The most distinctive residue of this site is a tyrosine on a target loop, where both chains of an antibody Fv meet it. The target is the putative septation protein SpoVG from Oscillospiraceae. Nothing here comes from experiment: the structures and the effects on binding are all computed predictions.

Target sequence: MEITDIKVKPLQGYPRLKAIVSITLDDQLIINDIRLIETGNKTVIDFPKDTFARIHNKESFVPVPELRKTLEATAVRAYQESIGGQKNV

Starting Fv: VH: EVQLVESGGGLVKPGGSLRLSCAASGFTFSDYAMSWVRQTPEKRLEWVATISRGGDETYFPDSVQGRFTISRDNAKNSLYLQMNSLRAEDTAVYYCARADPGGWLGGINSWGQGTTVTVSS VL: DIVMTQTPLSLSVTPGQPASISCKSSQSVETSSGISLLNWYLQKPGQSPQLLIYLADDRISGVPDRFSGSGSGTDFTLKISRVEAEDVGVYYCLQSHQFPLTFGGGTKVEIK

Predicted complex (target, then binder):
């Protein structure tokens, strides 16, 4: 399973909520509205929940640990690139 | 600046109907889920309805399910709440509310000024 | 339904003194990512509520740094390090972890 695209919308006004992210897997599945959140000394992704999951306190998306780490690393890199047009002063 | 302006509140008898409107400006309306939240005379806040950014999903607590309908018109930057079969316990100030960034259905990051609905014999 | 319990119901504070407000949920409001879906709002007299703290501890830009949120899972605290006159009003917590979305009962803060 490969990450074949990632789109990042950086946010302002929320110091720890950095961006909204969309991830495409194998050019076949798009997961929209992922939150990129800085917590403590690391940055995590938080997946959206459908209505059933919200009612029953379940998760709609459960990546295995290795995939979660890959998704988070890729999202962090894409976020840095999306804001990384910064200039040194 | 985000602005949410509610209208359509008033006095109505039990069993009656009322339609609330919310005019949104200062943000891309179609990027956000929207909610209605009410504040009772006792100052309790109660979530009333949420609609997805595309308008294709709607959610309600049991207290209003089947009586209230939420809708939106993204071309007009407008949110609506149709309230039918009104009861005395529906008396409240009704707030239009913007949900979290990114189309998330939970949370509330902006509130309107509110419109008052009074259900009384 | 997740029940949100706020204490105290009211708080009378001398200006410049600290204040602390508790919000407890009947179930965890923490996602598998370790993020607590708990917000804090202030409703000043005659105004609508306004967001102060997002996701338990993320103070919204423009909110004074005397406000801080803490806690996780089921137990949350909002602290005001030095209460000022402009801080009076009713504070509410909201969980957005599951439907129905539920608020705490509110804590009225006033200056004596």
């Amino acid at each position: 399973m490969e990450i074949t695209d990632i789109k990042v919308k950086p946010l302002q006004g929320y110091p720890r909520l950095k961006a909204i992210v969309s991830i495409t897997l194998d050019d076949q599945l798009i997961i929209n509205d992922i939150r990129l959140i800085e917590t403590g000394n690391k940055t995590v992704i938080d997946f959206p929940k459908d209505t059933f999951a919200r009612i029953h306190n379940k998760e709609s998306f459960v990546p295995v640990p290795e995939l979660r780490k890959t998704l988070e690393a890729t999202a962090v890199r894409a976020y840095q690139e999306s804001i990384g047009g910064q200039k040194n002063v | 600046e985000v602005q949410l302006v509610e209208s359509g509140g008033g006095l109505v008898k039990p069993g009656g109907s009322l339609r609330l409107s919310c005019a949104a400006s200062g943000f891309t309306f179609s990027d956000y889920a929207m909610s209605w939240v009410r504040q009772t005379p006792e100052k309790r806040l109660e979530w009333v309805a949420t609609i997805s950014r595309g308008g294709d999903e709607t959610y309600f607590p049991d207290s209003v399910q089947g009586r209230f309908t939420i809708s939106r018109d993204n071309a007009k930057n407008s949110l609506y709440l149709q309230m039918n079969s009104l009861r005395a316990e529906d008396t409240a100030v009704y707030y239009c509310a913007r949900a979290d960034p990114g189309g998330w259905l939970g949370g509330i990051n902006s509130w309107g000024q509110g419109t008052t609905v009074t259900v009384s014999s | 339904d997740i029940v949100m319990t706020q204490t105290p119901l009211s708080l009378s504070v001398t200006p410049g003194q600290p204040a602390s407000i508790s919000c407890k949920s009947s179930q965890s409001v923490e996602t598998s990512s370790g993020i607590s879906l708990l917000n804090w709002y202030l409703q000043k007299p005659g105004q609508s509520p306004q967001l102060l703290i997002y996701l338990a501890d993320d103070r919204i830009s423009g909110v004074p740094d005397r406000f801080s949120g803490s806690g996780s899972g089921t137990d949350f605290t909002l602290k005001i390090s030095r209460v000022e006159a402009e801080d009076v009003g009713v504070y509410y917590c909201l969980q957005s972890h599951q439907f129905p979305l539920t608020f705490g009962g509110g804590t009225k803060v006033e200056i004596k």

Numbering is sequential along each chain and follows no antibody scheme. That tyrosine is the target's Tyr14. Nearby strands present Arg35, Ile37 and Asp46, and a helical stretch carries Thr51, Arg54 and Ile55. Each round is compared with the template, meaning the best design so far.

The first round puts glutamate in place of light-chain Leu37, in CDR-L1, and computed binding goes up sharply. The leucine only grazes target Arg35, whereas the glutamate forms salt bridges with both Arg35 and Arg54. Reaching these arginines apparently outweighs sitting near the like charge of target Asp46, and also the loss of heavy-chain Asp100's own bridge to Arg35. This design becomes the template.

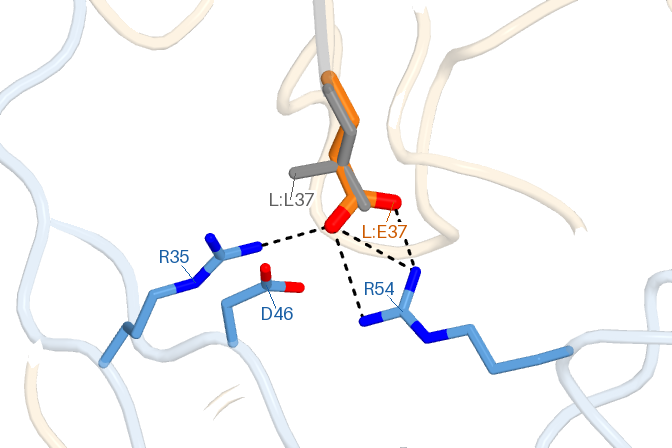
Glutamate in place of light-chain Leu37 with target Arg35, Asp46 and Arg54, showing the old side chain in gray, the new one in orange and target residues in blue. The close-ups each come from a single predicted structure, whose polar contacts are dashed; the description keeps to bonds found in a majority of the models.

Next come valine in place of heavy-chain Gly102 (CDR-H3) and methionine in place of light-chain Ile35 (CDR-L1). The pair is computed to be strongly unfavorable. Valine, like glycine, only brushes target Ile20 and Asp33, adding a faint touch on Lys9. Methionine keeps the packing on target Ile37 and Val44 and extends it to Asp46. These contacts do not explain the drop, and neither replacement is kept.

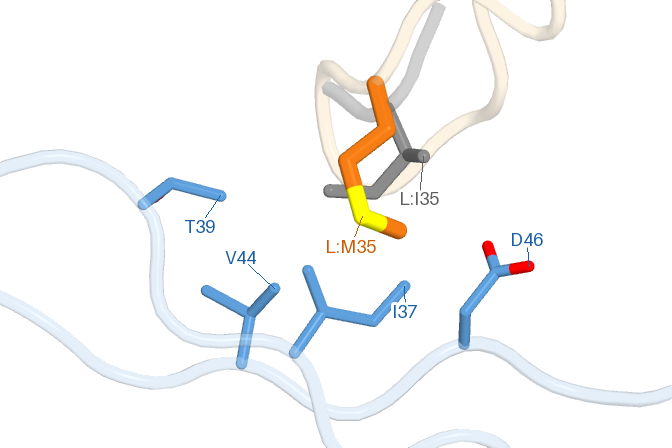
Methionine in place of light-chain Ile35, with target Ile37, Thr39, Val44 and Asp46.

With arginine in place of heavy-chain Gly102, computed binding goes down. The arginine hardly reaches target Asp33 and forms no salt bridge, while light-chain Ser33 loses its hydrogen bond to target Arg68. Given the valine result too, the loop may need glycine's small size or backbone freedom. Glycine stays.

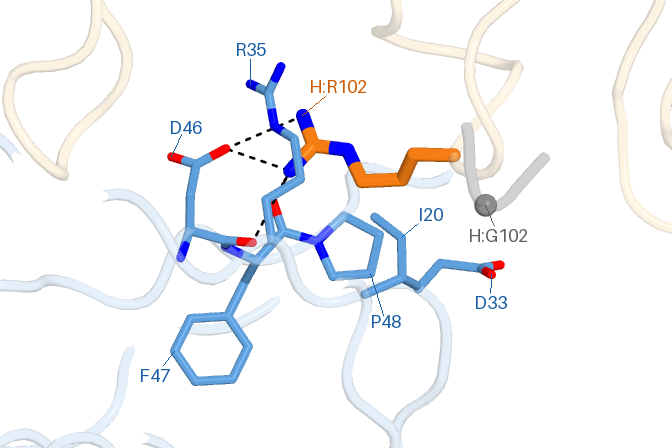
Arginine in place of heavy-chain Gly102, with target Ile20, Asp33, Arg35, Asp46, Phe47 and Pro48.

Round four uses isoleucine in place of light-chain Leu55 and threonine in place of light-chain Ser61, both in CDR-L2, and is computed to be favorable. Isoleucine packs against target Ile37, which the leucine only skims in the template. Threonine preserves serine's packing and backbone pairing with target Gly13 and adds a side-chain hydrogen bond to that backbone. Either refinement could be responsible, and both enter the template.

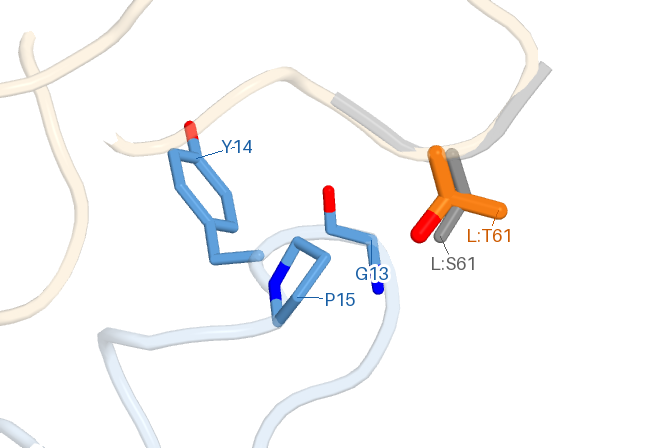
Threonine in place of light-chain Ser61, with target Gly13, Tyr14 and Pro15.

Lysine in place of light-chain Ser33 (CDR-L1), together with glutamine in place of light-chain Ile60 (CDR-L2), sends computed binding far down. Serine hydrogen-bonds to the target's Ile45 backbone, Asp46 and Arg68. Lysine gives all that up, gaining a salt bridge to target Glu72 but lying against the positive Arg68. Glutamine still rests on target Tyr14, as isoleucine does. The lost hydrogen bonds are the likelier cause, though the pairing leaves that open, and the template is unchanged.

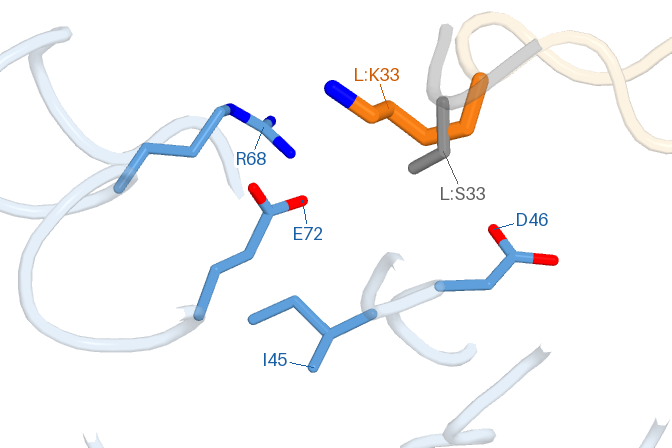
Lysine in place of light-chain Ser33, with target Ile45, Asp46, Arg68 and Glu72.

Glutamate in place of heavy-chain Asp100 (CDR-H3) and glutamate in place of light-chain Ser33 are together computed to be unfavorable. The longer heavy-chain acid bridges to target Arg35, where aspartate only grazes Tyr14. The light-chain glutamate bridges to target Arg68, but it gives up serine's hydrogen bonds and approaches the acidic Asp46 and Glu59. New salt bridges seem not to cover those costs, and both replacements are dropped.

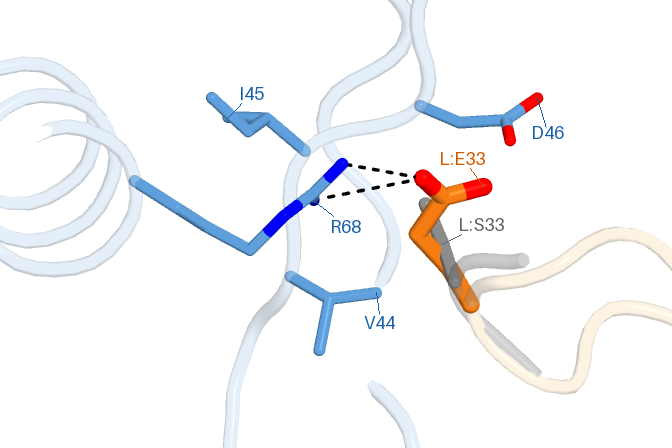
Glutamate in place of light-chain Ser33, with target Val44, Ile45, Asp46 and Arg68.

Round seven pairs phenylalanine in place of heavy-chain Trp104 (CDR-H3) with phenylalanine in place of light-chain Arg59 (CDR-L2). Computed binding goes down steeply. Tryptophan lies against target Arg35 and Arg54, a good use of a broad aromatic face, and the smaller ring makes only glancing contacts. Light-chain position 59 stays at the fringe near target Pro15 with either side chain. That casts suspicion on the loss of tryptophan without isolating it. Neither is carried forward.

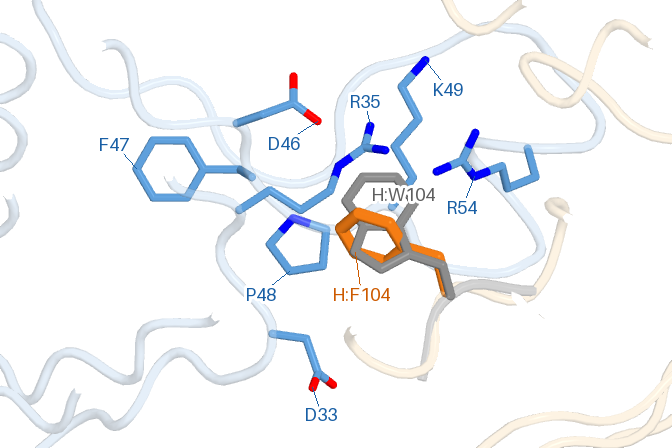
Phenylalanine in place of heavy-chain Trp104, with target Asp33, Arg35, Asp46, Phe47, Pro48, Lys49 and Arg54.

Lysine in place of heavy-chain Glu57, in CDR-H2, leaves computed binding about where it is. Glutamate's hydrogen bond to target Thr51 fades to a slight touch. Since even a charge reversal is tolerated, that bond probably contributes little. The template keeps glutamate.

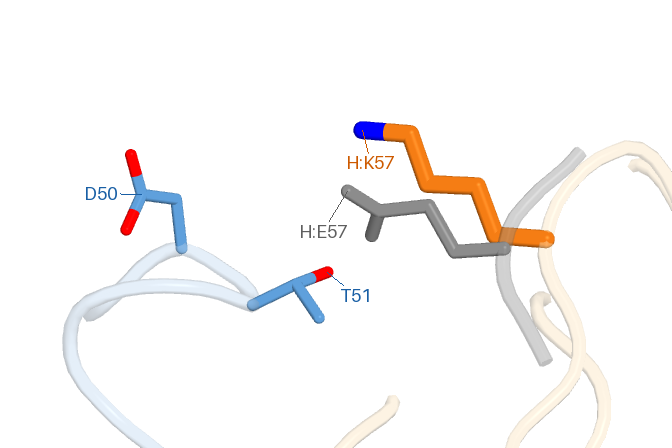
Lysine in place of heavy-chain Glu57, with target Asp50 and Thr51.

When leucine goes in place of light-chain Ser33, computed binding goes down. Leucine still packs on target Asp46 but has no hydroxyl for hydrogen bonding, and the neighboring light-chain Thr31 and Ser32 lose their hold on target Asp46 and Glu59. This replacement stands alone, so it supports what the lysine and glutamate designs suggest: the spot suits a small hydrogen-bonding side chain. Serine remains.

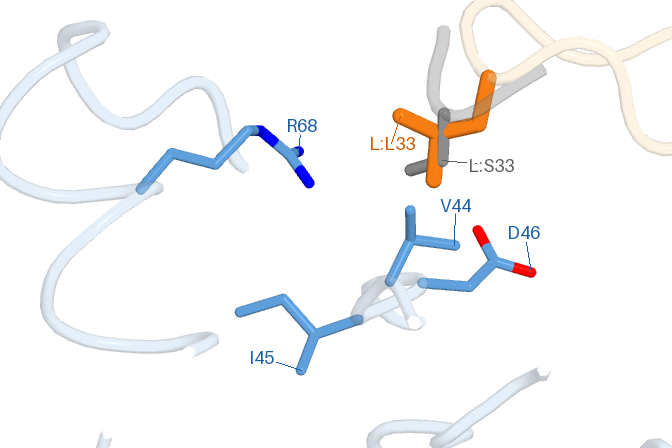
Leucine in place of light-chain Ser33, with target Val44, Ile45, Asp46 and Arg68.

Leucine in place of light-chain Phe99, in CDR-L3, is computed to be roughly neutral. Both side chains pack on target Arg54 and Ile55, and the backbone hydrogen bond to Arg54 survives, although light-chain His97 loses its own. An aromatic ring appears to be optional here. The template stays as it is.

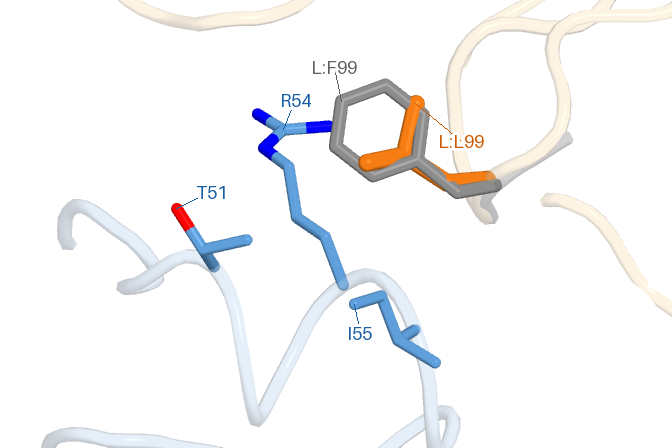
Leucine in place of light-chain Phe99, with target Thr51, Arg54 and Ile55.

Round eleven combines lysine in place of heavy-chain Arg53 (CDR-H2) with tyrosine in place of light-chain Arg59, and it is computed to be unfavorable. Lysine retains the salt bridge to target Asp33, and tyrosine settles onto target Pro15, which arginine scarcely reaches. Heavy-chain Glu57 ends up near the like charge of target Asp50, but the contacts offer no clear explanation. Both arginines stay for the next round.

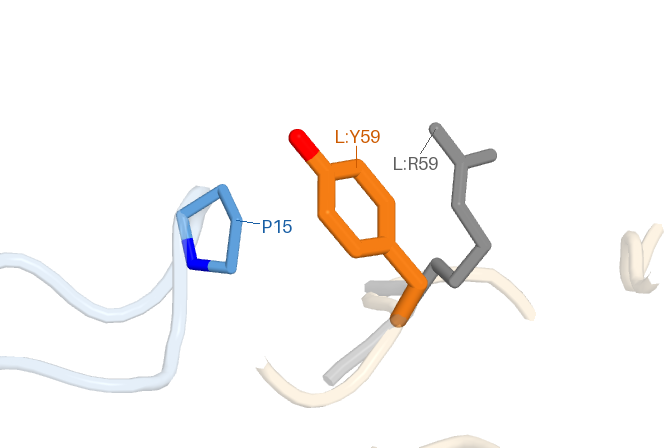
Tyrosine in place of light-chain Arg59, with target Pro15.

With isoleucine in place of heavy-chain Tyr59, in CDR-H2, computed binding goes up. The tyrosine hydrogen-bonds to target Thr51 in the starting design but has no stable contact in the current template. Isoleucine packs on target Ile55, and this nonpolar match plausibly explains the gain, despite lost contacts from light-chain Asp57 to target Arg16 and from light-chain His97 to target Arg54. It joins the template.

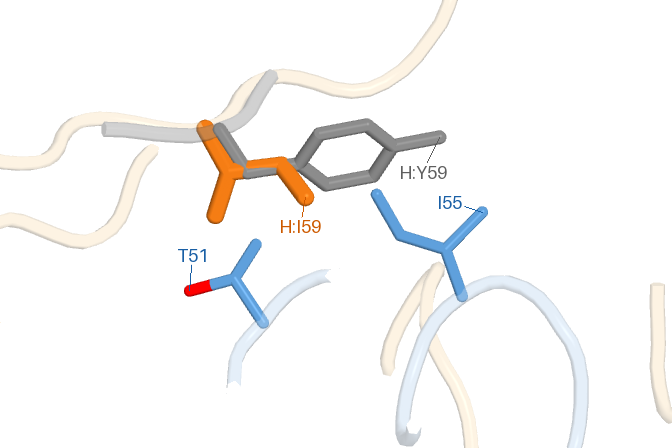
Isoleucine in place of heavy-chain Tyr59, with target Thr51 and Ile55.

Lysine in place of heavy-chain Glu57 returns, now with aspartate in place of heavy-chain Leu105 (CDR-H3), and computed binding holds about level. The hydrogen bond to target Thr51 again disappears. Leucine is only loosely in touch with target Arg54, and aspartate comes near Arg35 and Arg54 without bridging to either. Merely placing an acid near the arginines does not seem to be enough, and neither replacement is adopted.

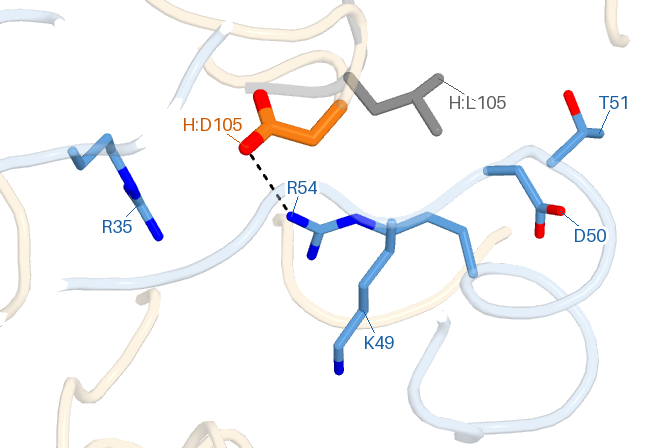
Aspartate in place of heavy-chain Leu105, with target Arg35, Lys49, Asp50, Thr51 and Arg54.

Isoleucine in place of light-chain Arg59, combined with leucine in place of light-chain Phe99, is computed to be favorable. Locally little changes: isoleucine only brushes target Pro15, and leucine reproduces phenylalanine's contacts with target Arg54 and Ile55. Elsewhere, heavy-chain Asp100 and the light-chain framework residue Leu51 engage target Tyr14, and heavy-chain Leu105 packs on target Thr51, while heavy-chain Ile59 leaves target Ile55. The gain may come from a small resettling of the interface. Both replacements go into the template.

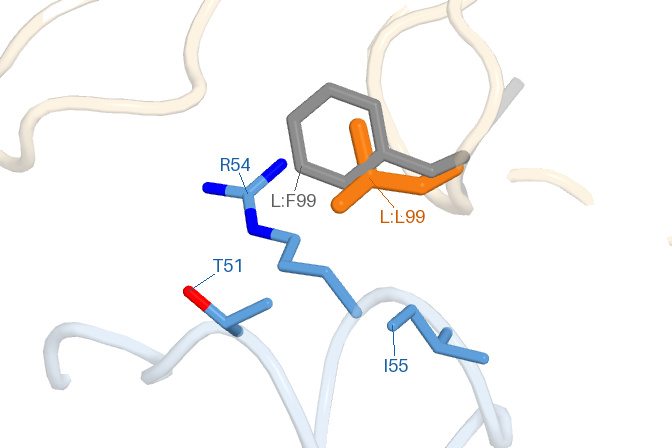
Leucine in place of light-chain Phe99, with target Thr51, Arg54 and Ile55.

Putting arginine back in place of light-chain Ile59 makes no appreciable difference to computed binding. Either residue only skims target Pro15, though light-chain Leu51 comes off target Tyr14. The isoleucine therefore cannot claim the previous gain by itself, but it stays in the template.

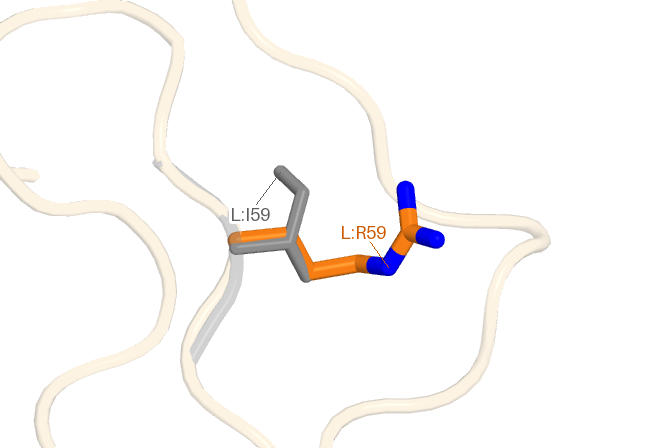
Arginine in place of light-chain Ile59, with no target residue close enough to draw.

Glycine in place of light-chain Ala56, in CDR-L2, is computed to be essentially neutral. Neither residue makes a lasting contact with the target. Light-chain Ile35 gains packing on target Asp46 and light-chain Leu51 loses it on target Tyr14, shifts that seem minor. Alanine is retained.

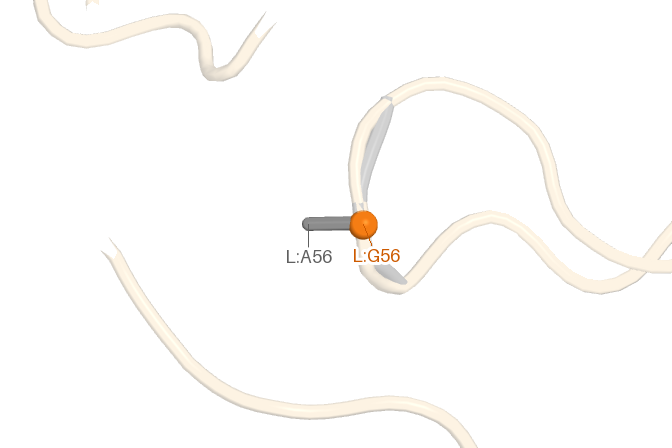
Glycine in place of light-chain Ala56, with no target residue close enough to draw.

With aspartate in place of heavy-chain Leu105 and phenylalanine in place of light-chain Leu99, computed binding is again little changed. Aspartate now does bridge to target Arg35, but it gives up leucine's packing on Thr51 and Arg54 and a backbone hydrogen bond to Arg54, perhaps an even trade. Phenylalanine makes the same contacts as light-chain Leu99, so nothing singles out that leucine as the source of the earlier gain either. The template stands.

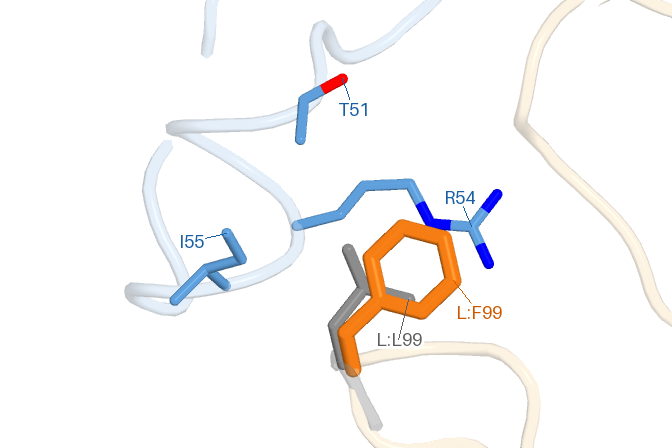
Phenylalanine in place of light-chain Leu99, with target Thr51, Arg54 and Ile55.

Lysine in place of light-chain Ile55 is computed to be strongly unfavorable. It forms a salt bridge with target Asp46, but it abandons the packing on Ile37 and brings a positive charge up to Arg35. Heavy-chain hydrogen bonds to target Tyr14 and Arg54 also go, from Asp100 and Leu105 respectively. Lost nonpolar contact and charge repulsion probably both contribute, and isoleucine stays.

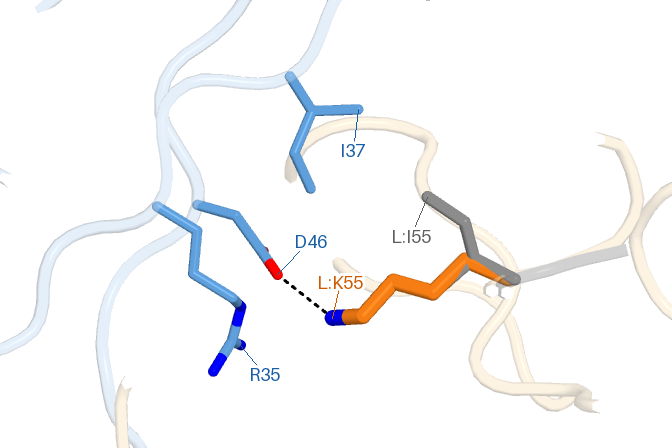
Lysine in place of light-chain Ile55, with target Arg35, Ile37 and Asp46.

The best design overall is the one from round fourteen, with computed binding far above the start and a confidently predicted interface. It carries heavy-chain Ile59 and light-chain Glu37, Ile55, Ile59, Thr61 and Leu99.

Final Fv: VH: EVQLVESGGGLVKPGGSLRLSCAASGFTFSDYAMSWVRQTPEKRLEWVATISRGGDETIFPDSVQGRFTISRDNAKNSLYLQMNSLRAEDTAVYYCARADPGGWLGGINSWGQGTTVTVSS VL: DIVMTQTPLSLSVTPGQPASISCKSSQSVETSSGISELNWYLQKPGQSPQLLIYIADDIITGVPDRFSGSGSGTDFTLKISRVEAEDVGVYYCLQSHQLPLTFGGGTKVEIK

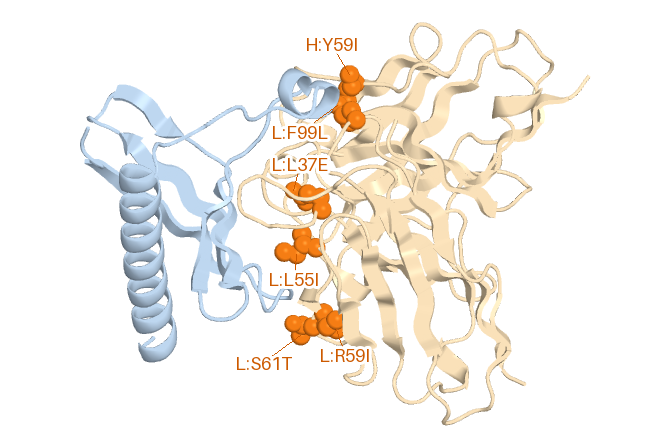
The whole final complex, with the target in pale blue, the binder in pale orange and the side chains that differ from the start as orange spheres.

The predictions favor, above all, an acid at light-chain 37 that reaches target Arg35. They also favor a small hydroxyl at light-chain 33 for the target's Ile45 backbone and Asp46, and a branched nonpolar residue at light-chain 55 against target Ile37. Around target Tyr14, the modelled interface relies on packing from heavy-chain Pro101 and light-chain Tyr54 and Ile60, with hydrogen bonds from heavy-chain Asp100 and Asn109, while light-chain Asp58 and Thr61 hold that loop's backbone. Heavy-chain Arg53 supplies the positive partner for target Asp33. Near the target's Arg54 and Ile55 helix, either leucine or phenylalanine serves at light-chain 99, and isoleucine is preferred to tyrosine at heavy-chain 59.

The predictions argue against a positive charge at light-chain 55, larger side chains at light-chain 33 or heavy-chain 102 and, less certainly, shrinking heavy-chain Trp104. An extra salt bridge is not expected to help when it costs well-placed hydrogen bonds or packing and sets a charge beside its like.